Mutating an antibody Fv against an ABM domain protein

The target is an ABM domain-containing protein from Actinomycetota: MIVVAKPALLAKLTAKDGQRDALLSVIADLGMRNVSGETGTEVYVAHKDQNDENVVWFYEMYSDNDALAAHGGSDAMKDFGRATGDYMSSRAELIFLEPVCAKGLEL

The starting Fv, with its heavy and light chains each numbered sequentially: VH: QVQLVQSGAEVKKPGASVKVSCKASGYNFATSEMHWVRQAPGQGLEWMGWIIPIIANTNYAQKVQGRVTMTADTSTSTAYMDLRSLRSDDTAVYYCARMDWNGENTVWGQGTTVTVSS VL: DIVMTQTPLSLSVTPGQPASISCKSSQSFPNPGLLKFFYWYLQKPGQPPQLLIYEVSKRASGVPDRFSGSGSGTDFTLKISRVEAEDVGIYYCMQSRKYPFTFGQGTKVEIK

Predicted starting complex, target first:
């Protein structure tokens, strides 16, 4: 039996000084609305970095590569990028991952 | 060895389209940004956009927005740049380039000359 | 758009002498973490561009130690301690911090 890993990624978002809470407000509203209907977006979690006051980390996991492409290539993600861009000091940095084992989510 | 090999030179008339291919080898094509940069004769470098193949995400420079489509075929590790409604000022050498986020593993294709003339 | 402005646009150097190229960004890079988005490229005659310096000051693989980069804020500098014939070409600074990614106009380096 061949087990096909679900694609996952970390995204690092770096806010302008003093702007992380504003960035998180956009994420909590627009970001979460955008993924609420995406059945192939299985995990979508935003985190504050506890050492860098400007940094937000996303962990994301998708059911397959088609779901990842549907999310990443969507008009909604383009709109999200536009809405968050004024709060960010740079473009997002992405790290693509292959999940190996987990507790609390279904691989 | 990381390599980017581009399709051959093209001569086009104004109003036509061109599709340049870029075949990649030696790295994880699907998860790396593929960029397109052009250089008009005697001019500097102009970034046109990028694609991340696995997520089908693209970002285009405003100057070519609406006329360009960048695609990727992960099964053949080949990126494509389709430029439509060609004008004489689209005459340039077109490069594909692997530019990762910190630039450590940047590699450029050999370039594809596109000439647009009546 | 972030505009990258290079000076000089042309430089004629006696072999073995130093050269210095300035690149000014229209927007500041106020944090050290943003320096990862600044680069120098070299385009030798008849060749595609090649990466020379990344993260402002880090040499790409195979780049001799006579090349060095420095800078912060809006002001960045590439130095060649002793120019050699193989260093002839056009040097570009580049930023990937914000879209669209932009290059400087280029600095042509020639040997006298």

All structures and binding effects here come from computation, not from measurement.

Step 1. How does light K36→R alter the way the antibody recognises the target? Prediction: recognition is essentially unchanged. Either side chain at this CDR-L1 position rests against target E93 and forms a salt bridge with it, and either sits near the like charge of target K12. Arginine brings the same attraction and repulsion as lysine, and the starting design remains the parent.

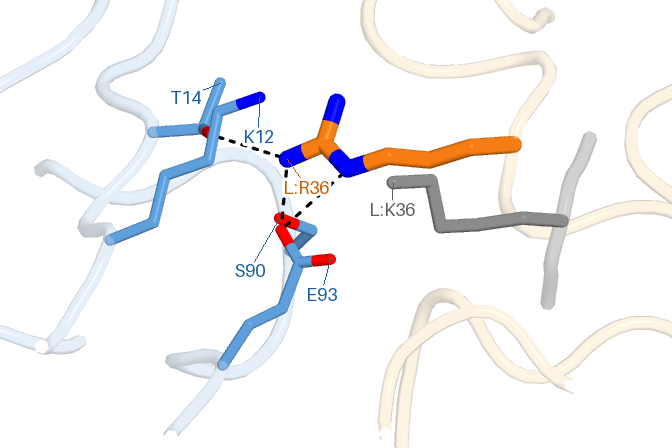
Light K36→R beside target K12, S90 and E93, with the old side chain gray, the new one orange and target residues blue. Only one of the repeated predictions is pictured each time, with dashes for its possible hydrogen bonds; a bond that most other predictions lack is treated as absent in the text.

Step 2. Would light F37→R make a stronger or weaker binder? Prediction: much weaker. This CDR-L1 phenylalanine lies against target S90, R91 and E93, whereas the variant cannot be placed reliably on the target. Losing the ring and bringing a positive charge toward target R91 are both plausible causes. The phenylalanine stays.

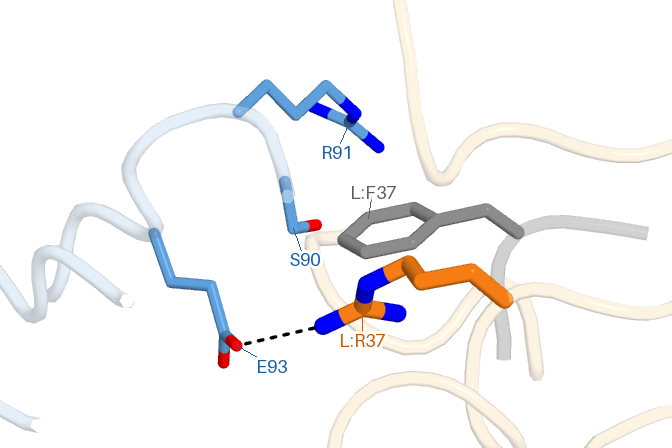
Light F37→R with target S90, R91 and E93.

Step 3. Rank heavy E33→Q/light F37→W against the parent: which binds more strongly? Prediction: the parent, by a wide margin. The variant has no dependable binding pose. In CDR-H1, glutamine removes the charge that lets heavy E33 form a salt bridge with target R91, while tryptophan adds bulk where light F37 meets target S90, R91 and E93. Either could be responsible, and neither is kept.

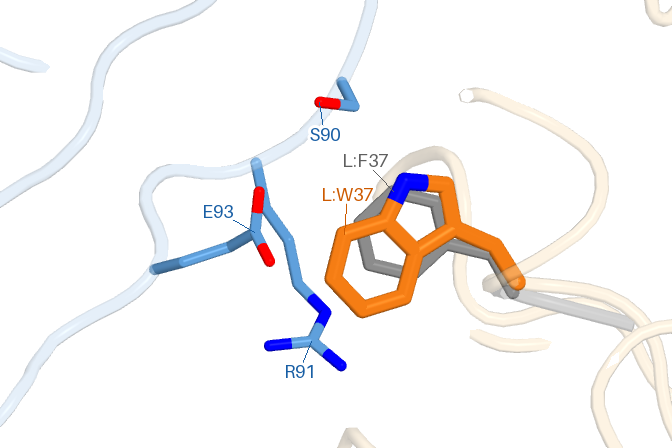
Light F37→W, overlaid on the parent's pose, with target S90, R91 and E93.

Step 4. Does heavy W101→Y/light G33→D give better affinity than the parent has? Prediction: yes, better affinity. The CDR-H3 tryptophan only grazes target E93, but tyrosine settles against target R91 and E93 and hydrogen-bonds to the backbone of target A92. Light position 33, in CDR-L1, makes no lasting contact before or after. That points toward the tyrosine, though the pair cannot be separated here. Both mutations enter the new parent.

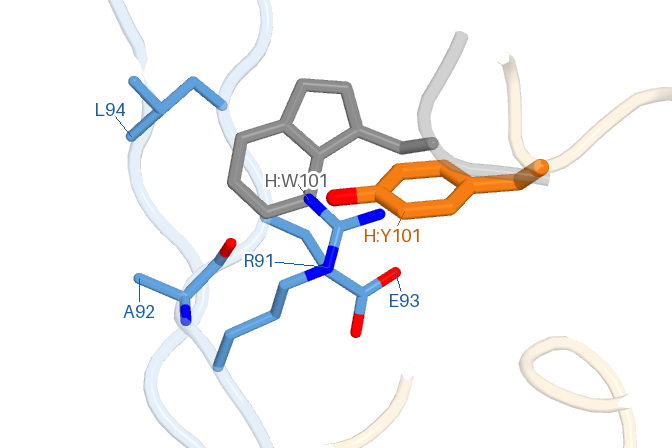
Heavy W101→Y with target R91, A92, E93 and L94.

Step 5. Would you expect light L34→F to destabilise the complex? Prediction: no, stability likely stays the same. The CDR-L1 leucine brushes target S89 and S90. Phenylalanine makes fuller contact with target S89, and light S96 gains a hydrogen bond to target R91. These additions bring no clear benefit, so the parent keeps its leucine.

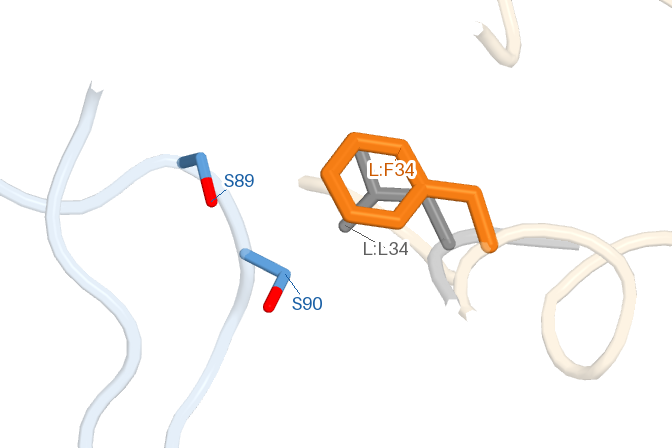
Light L34→F with target S89 and S90.

Step 6. What does heavy E33→M/I55→L do to recognition of the target? Prediction: recognition worsens sharply, and no trustworthy pose emerges. Methionine cannot replace the salt bridge to target R91. Leucine reshapes a CDR-H2 residue that touches target L68 and F96 and shares a backbone hydrogen bond with target G73. The lost charge echoes step 3, but the leucine may also contribute. The parent stands.

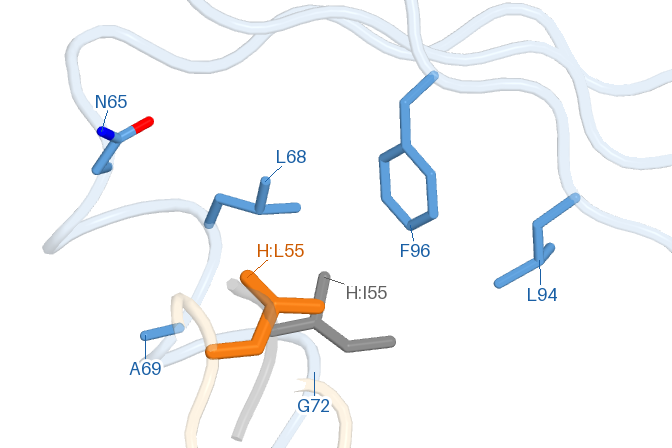
Heavy I55→L, overlaid on the parent's pose, with target L68, G72 and F96.

Step 7. With heavy T58→N/light F37→R, would you call the binder stronger or weaker? Prediction: weaker. Heavy position 58, in CDR-H2, scarcely reaches target K78 either way. At light 37, packing against target S90 and E93 gives way to a positive charge near target R91. Light K36 also loses its salt bridge to target E93, and light R97 its packing on target S90. Given step 2, the arginine is the likely cause. Both mutations are dropped.

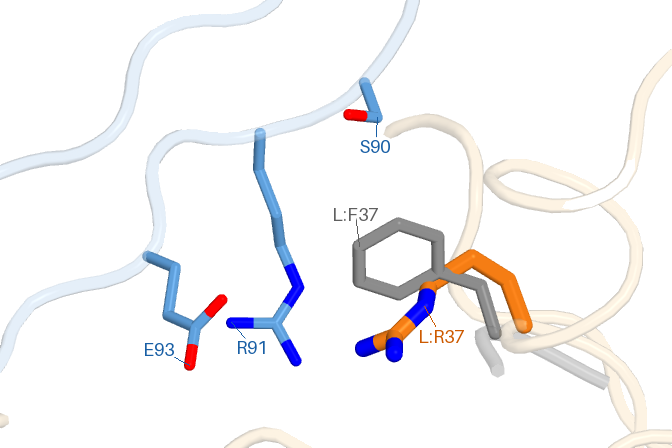
Light F37→R beside target S90, R91 and E93.

Step 8. Which binds more strongly, heavy E33→Q/I55→N or the parent? Prediction: the parent, by far. The variant's placement is too uncertain to read contacts from. It gives up the charge paired with target R91 and puts a polar amide where isoleucine met the hydrophobic target L68 and F96. Removing heavy E33 again accompanies a large loss, though again with a second mutation. Neither carries forward.

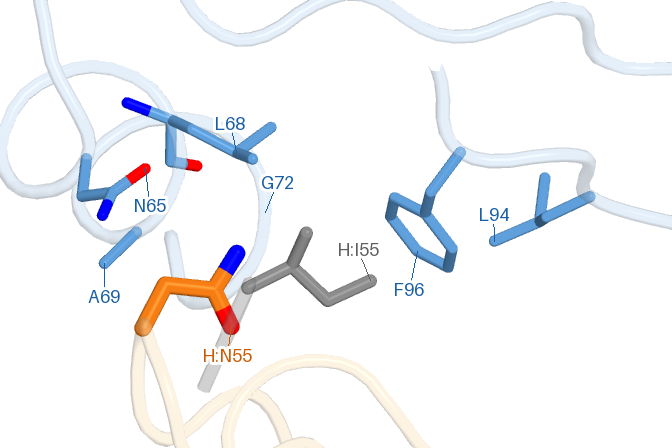
Heavy I55→N, overlaid on the parent's pose, with target L68, G72 and F96.

Step 9. Does heavy Y101→R improve on the parent's affinity? Prediction: no, affinity is about equal. Arginine keeps contact with target E93, but loses the hydrogen bond to target A92 and trades packing on target R91 for a nearby like charge. The contacts do not explain the tie, which suggests that the tyrosine's particular interactions are replaceable. Tyrosine remains in the parent.

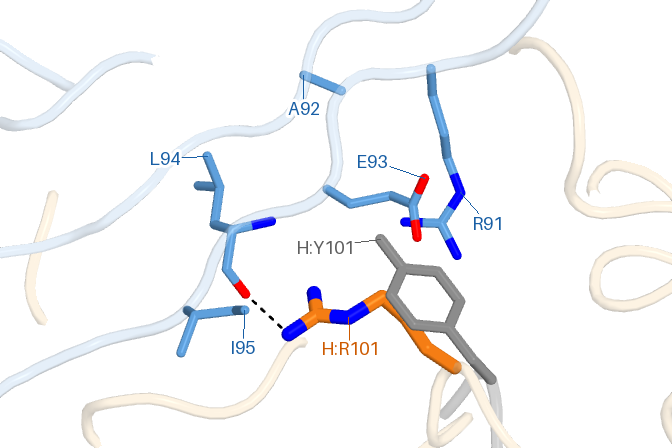
Heavy Y101→R with target R91, A92 and E93.

Step 10. Is heavy I55→M likely to destabilise the complex? Prediction: no, the complex is likely stabilised, and greatly. Methionine preserves the contacts with target L68 and F96 and the backbone hydrogen bond to target G73, and also reaches target G72. Heavy A56 now meets target A69 and heavy Y101 gains a backbone hydrogen bond to target R91, while heavy N57 loses its bond to target G72. A flexible, unbranched hydrophobic chain may fit better between the target's helix and strand. This variant becomes the parent.

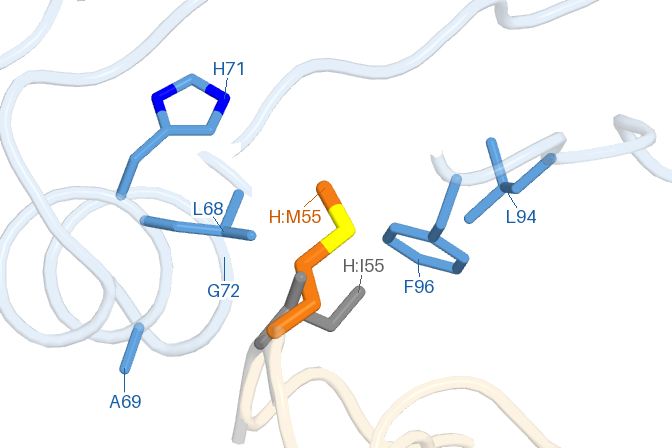
Heavy I55→M with target L68, A69, G72 and F96.

Step 11. How does heavy M55→W affect recognition? Prediction: recognition worsens. Tryptophan retains the packing on target L68, G72 and F96 and extends to target M77 and L94, and heavy N57 regains its bond to target G72. However, the backbone hydrogen bond to target G73 disappears. The rigid ring may touch more surface at the cost of shifting the loop. Methionine stays.

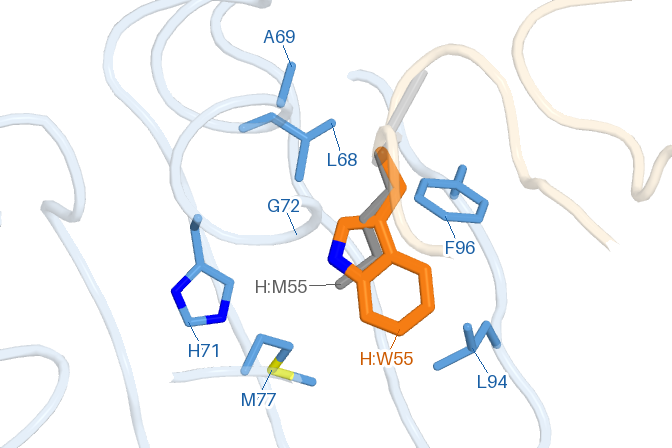
Heavy M55→W with target L68, G72, M77, L94 and F96.

Step 12. If heavy A56→T/Y101→K were made, would the binder be stronger or weaker? Prediction: neither, it is comparable to the parent. In CDR-H2, threonine keeps alanine's contact with target A69 and adds hydrogen bonds to the backbones of target A69 and G73. Lysine gives up the tyrosine's interactions with target R91 and E93 and only skims target L94. A gain may offset a loss, or both may matter little. The parent is unchanged.

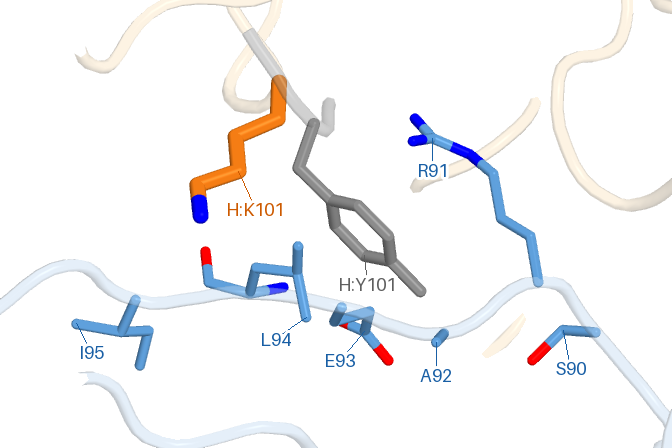
Heavy Y101→K with target R91, E93 and L94.

Step 13. Set heavy M55→Q/light F101→Q against the parent: which holds the target more tightly? Prediction: the parent does. Heavy Q55 still meets target L68 and F96 and bonds to the backbone of target G73, but loses target G72. In CDR-L3, light F101 lies against target R91, which glutamine hardly reaches. Both mutations make a hydrophobic contact residue polar, so either could explain the decline. Neither is retained.

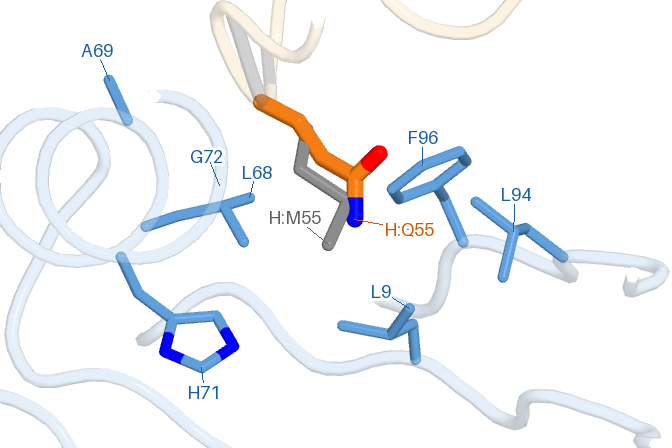
Heavy M55→Q with target L68, G72 and F96.

Step 14. Does heavy N57→M/light K98→F raise affinity above the parent's? Prediction: yes, affinity is better. In CDR-H2, methionine rests on target G72 as asparagine did. In CDR-L3, phenylalanine makes contact with target S89, where the parent's lysine has no consistent partner. The added packing or the removal of a positive charge may help, although this step isolates neither mutation. Both pass into the new parent.

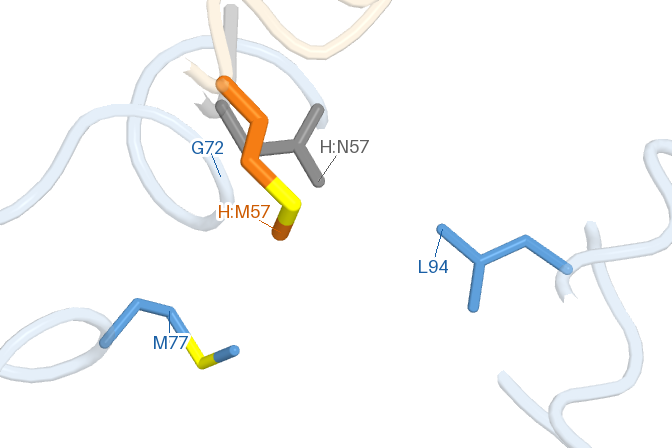
Heavy N57→M with target G72, M77 and L94.

Step 15. Would you expect light F37→D/F101→E to destabilise the complex? Prediction: yes, it is likely destabilised. Light E101 swaps packing on target R91 for a salt bridge, but light D37 loses contact with target S90 and R91. Heavy Y101 also loses its packing and hydrogen bonds with that arginine. One more charge pair apparently cannot replace the aromatic surroundings of target R91, and the parent keeps both rings.

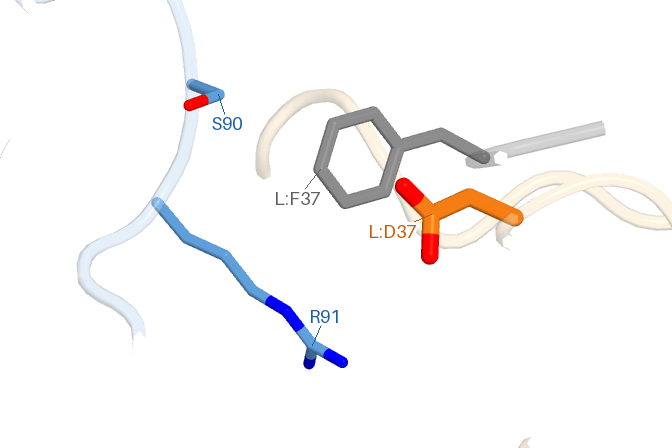
Light F37→D with target S90 and R91.

Step 16. How does recognition change with heavy M57→A? Prediction: it stays about the same. Methionine lies against target G72, while alanine makes only glancing contact with target G72 and G73. The long side chain therefore seems dispensable. The gain in step 14 may owe more to light F98, or to removing the asparagine, than to methionine itself. The parent carries on with heavy M57.

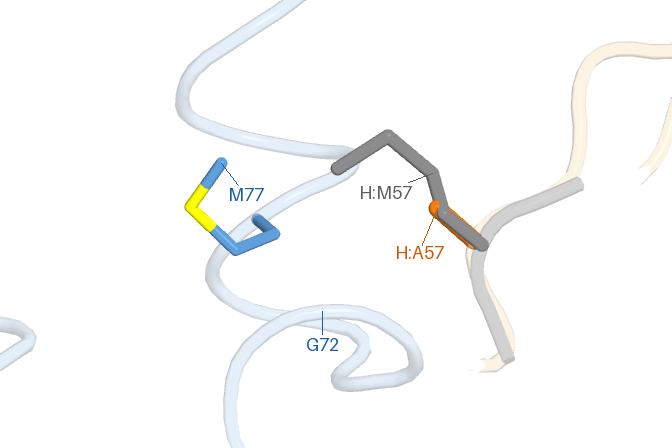
Heavy M57→A with target G72 and M77.

Step 17. Does light S96→R/F98→Y yield a stronger or weaker binder? Prediction: neither, the two are comparable. In CDR-L3, arginine replaces serine's backbone hydrogen bond to target R91 with a nearby like charge, and tyrosine loses the contact with target S89. New hydrogen bonds link heavy Y101, light R97 and light Y99 to target S90, M88 and R91, respectively. Meanwhile heavy I54 leaves target N65, light F37 leaves target S90, and heavy Y101 loses a backbone bond to target R91. These shifts may cancel out, and the parent is kept.

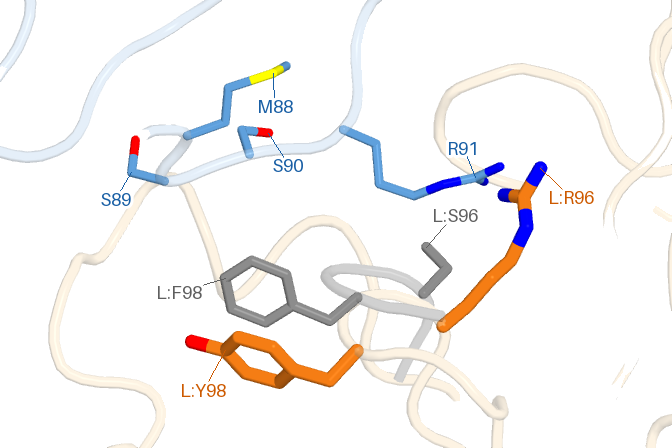
Light S96→R/F98→Y with target M88, S89, S90 and R91.

The best design overall is the parent from step 14, which is predicted to bind far better than the start. It carries heavy I55→M/N57→M/W101→Y and light G33→D/K98→F, and its interface is modelled with confidence.

Its sequence is: VH: QVQLVQSGAEVKKPGASVKVSCKASGYNFATSEMHWVRQAPGQGLEWMGWIIPIMAMTNYAQKVQGRVTMTADTSTSTAYMDLRSLRSDDTAVYYCARMDYNGENTVWGQGTTVTVSS VL: DIVMTQTPLSLSVTPGQPASISCKSSQSFPNPDLLKFFYWYLQKPGQPPQLLIYEVSKRASGVPDRFSGSGSGTDFTLKISRVEAEDVGIYYCMQSRFYPFTFGQGTKVEIK

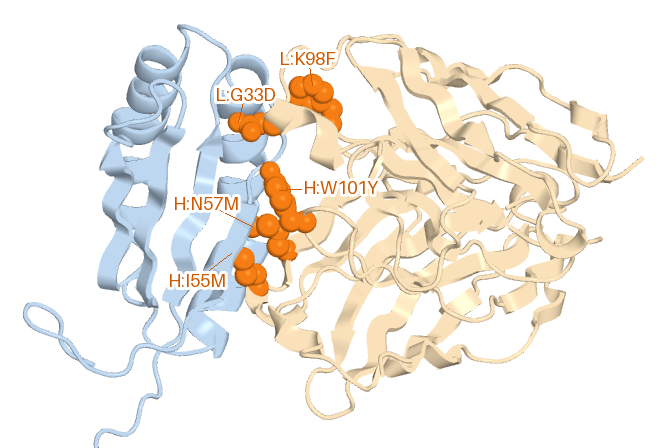
The whole final complex, with the target pale blue, the binder pale orange and side chains that differ from the start as orange spheres.

What does this target want from a binder? The predictions favor a close fit at two patches. The first is target R91, which forms a salt bridge with heavy E33, is surrounded by the rings of heavy Y101 and light F37, Y99 and F101, and hydrogen-bonds to the backbones of light S96 and R97. The favored combination is glutamate at heavy 33 with phenylalanine at light 37 and 101, although the evidence for heavy 33 and light 101 comes only from paired mutations.

The second patch spans target L68, G72 and F96. Heavy T31, I52, I54 and M55 gather on target F96, and position 55 gives the clearest predicted gain. The preference there is for methionine, which is hydrophobic and flexible and reaches target G72 while keeping the backbone bond to target G73. Elsewhere there is more freedom: heavy 101 accepts arginine in place of tyrosine, heavy 57 accepts alanine, and light 34 and 36 tolerate conservative changes. Phenylalanine at light 98 may help.

The predictions argue against arginine at light 37 and tryptophan at heavy 55. With less certainty, they also disfavor neutralising heavy E33, putting a polar amide at heavy 55, and trading the rings at light 37 and 101 for polar or acidic side chains, even when that adds a salt bridge.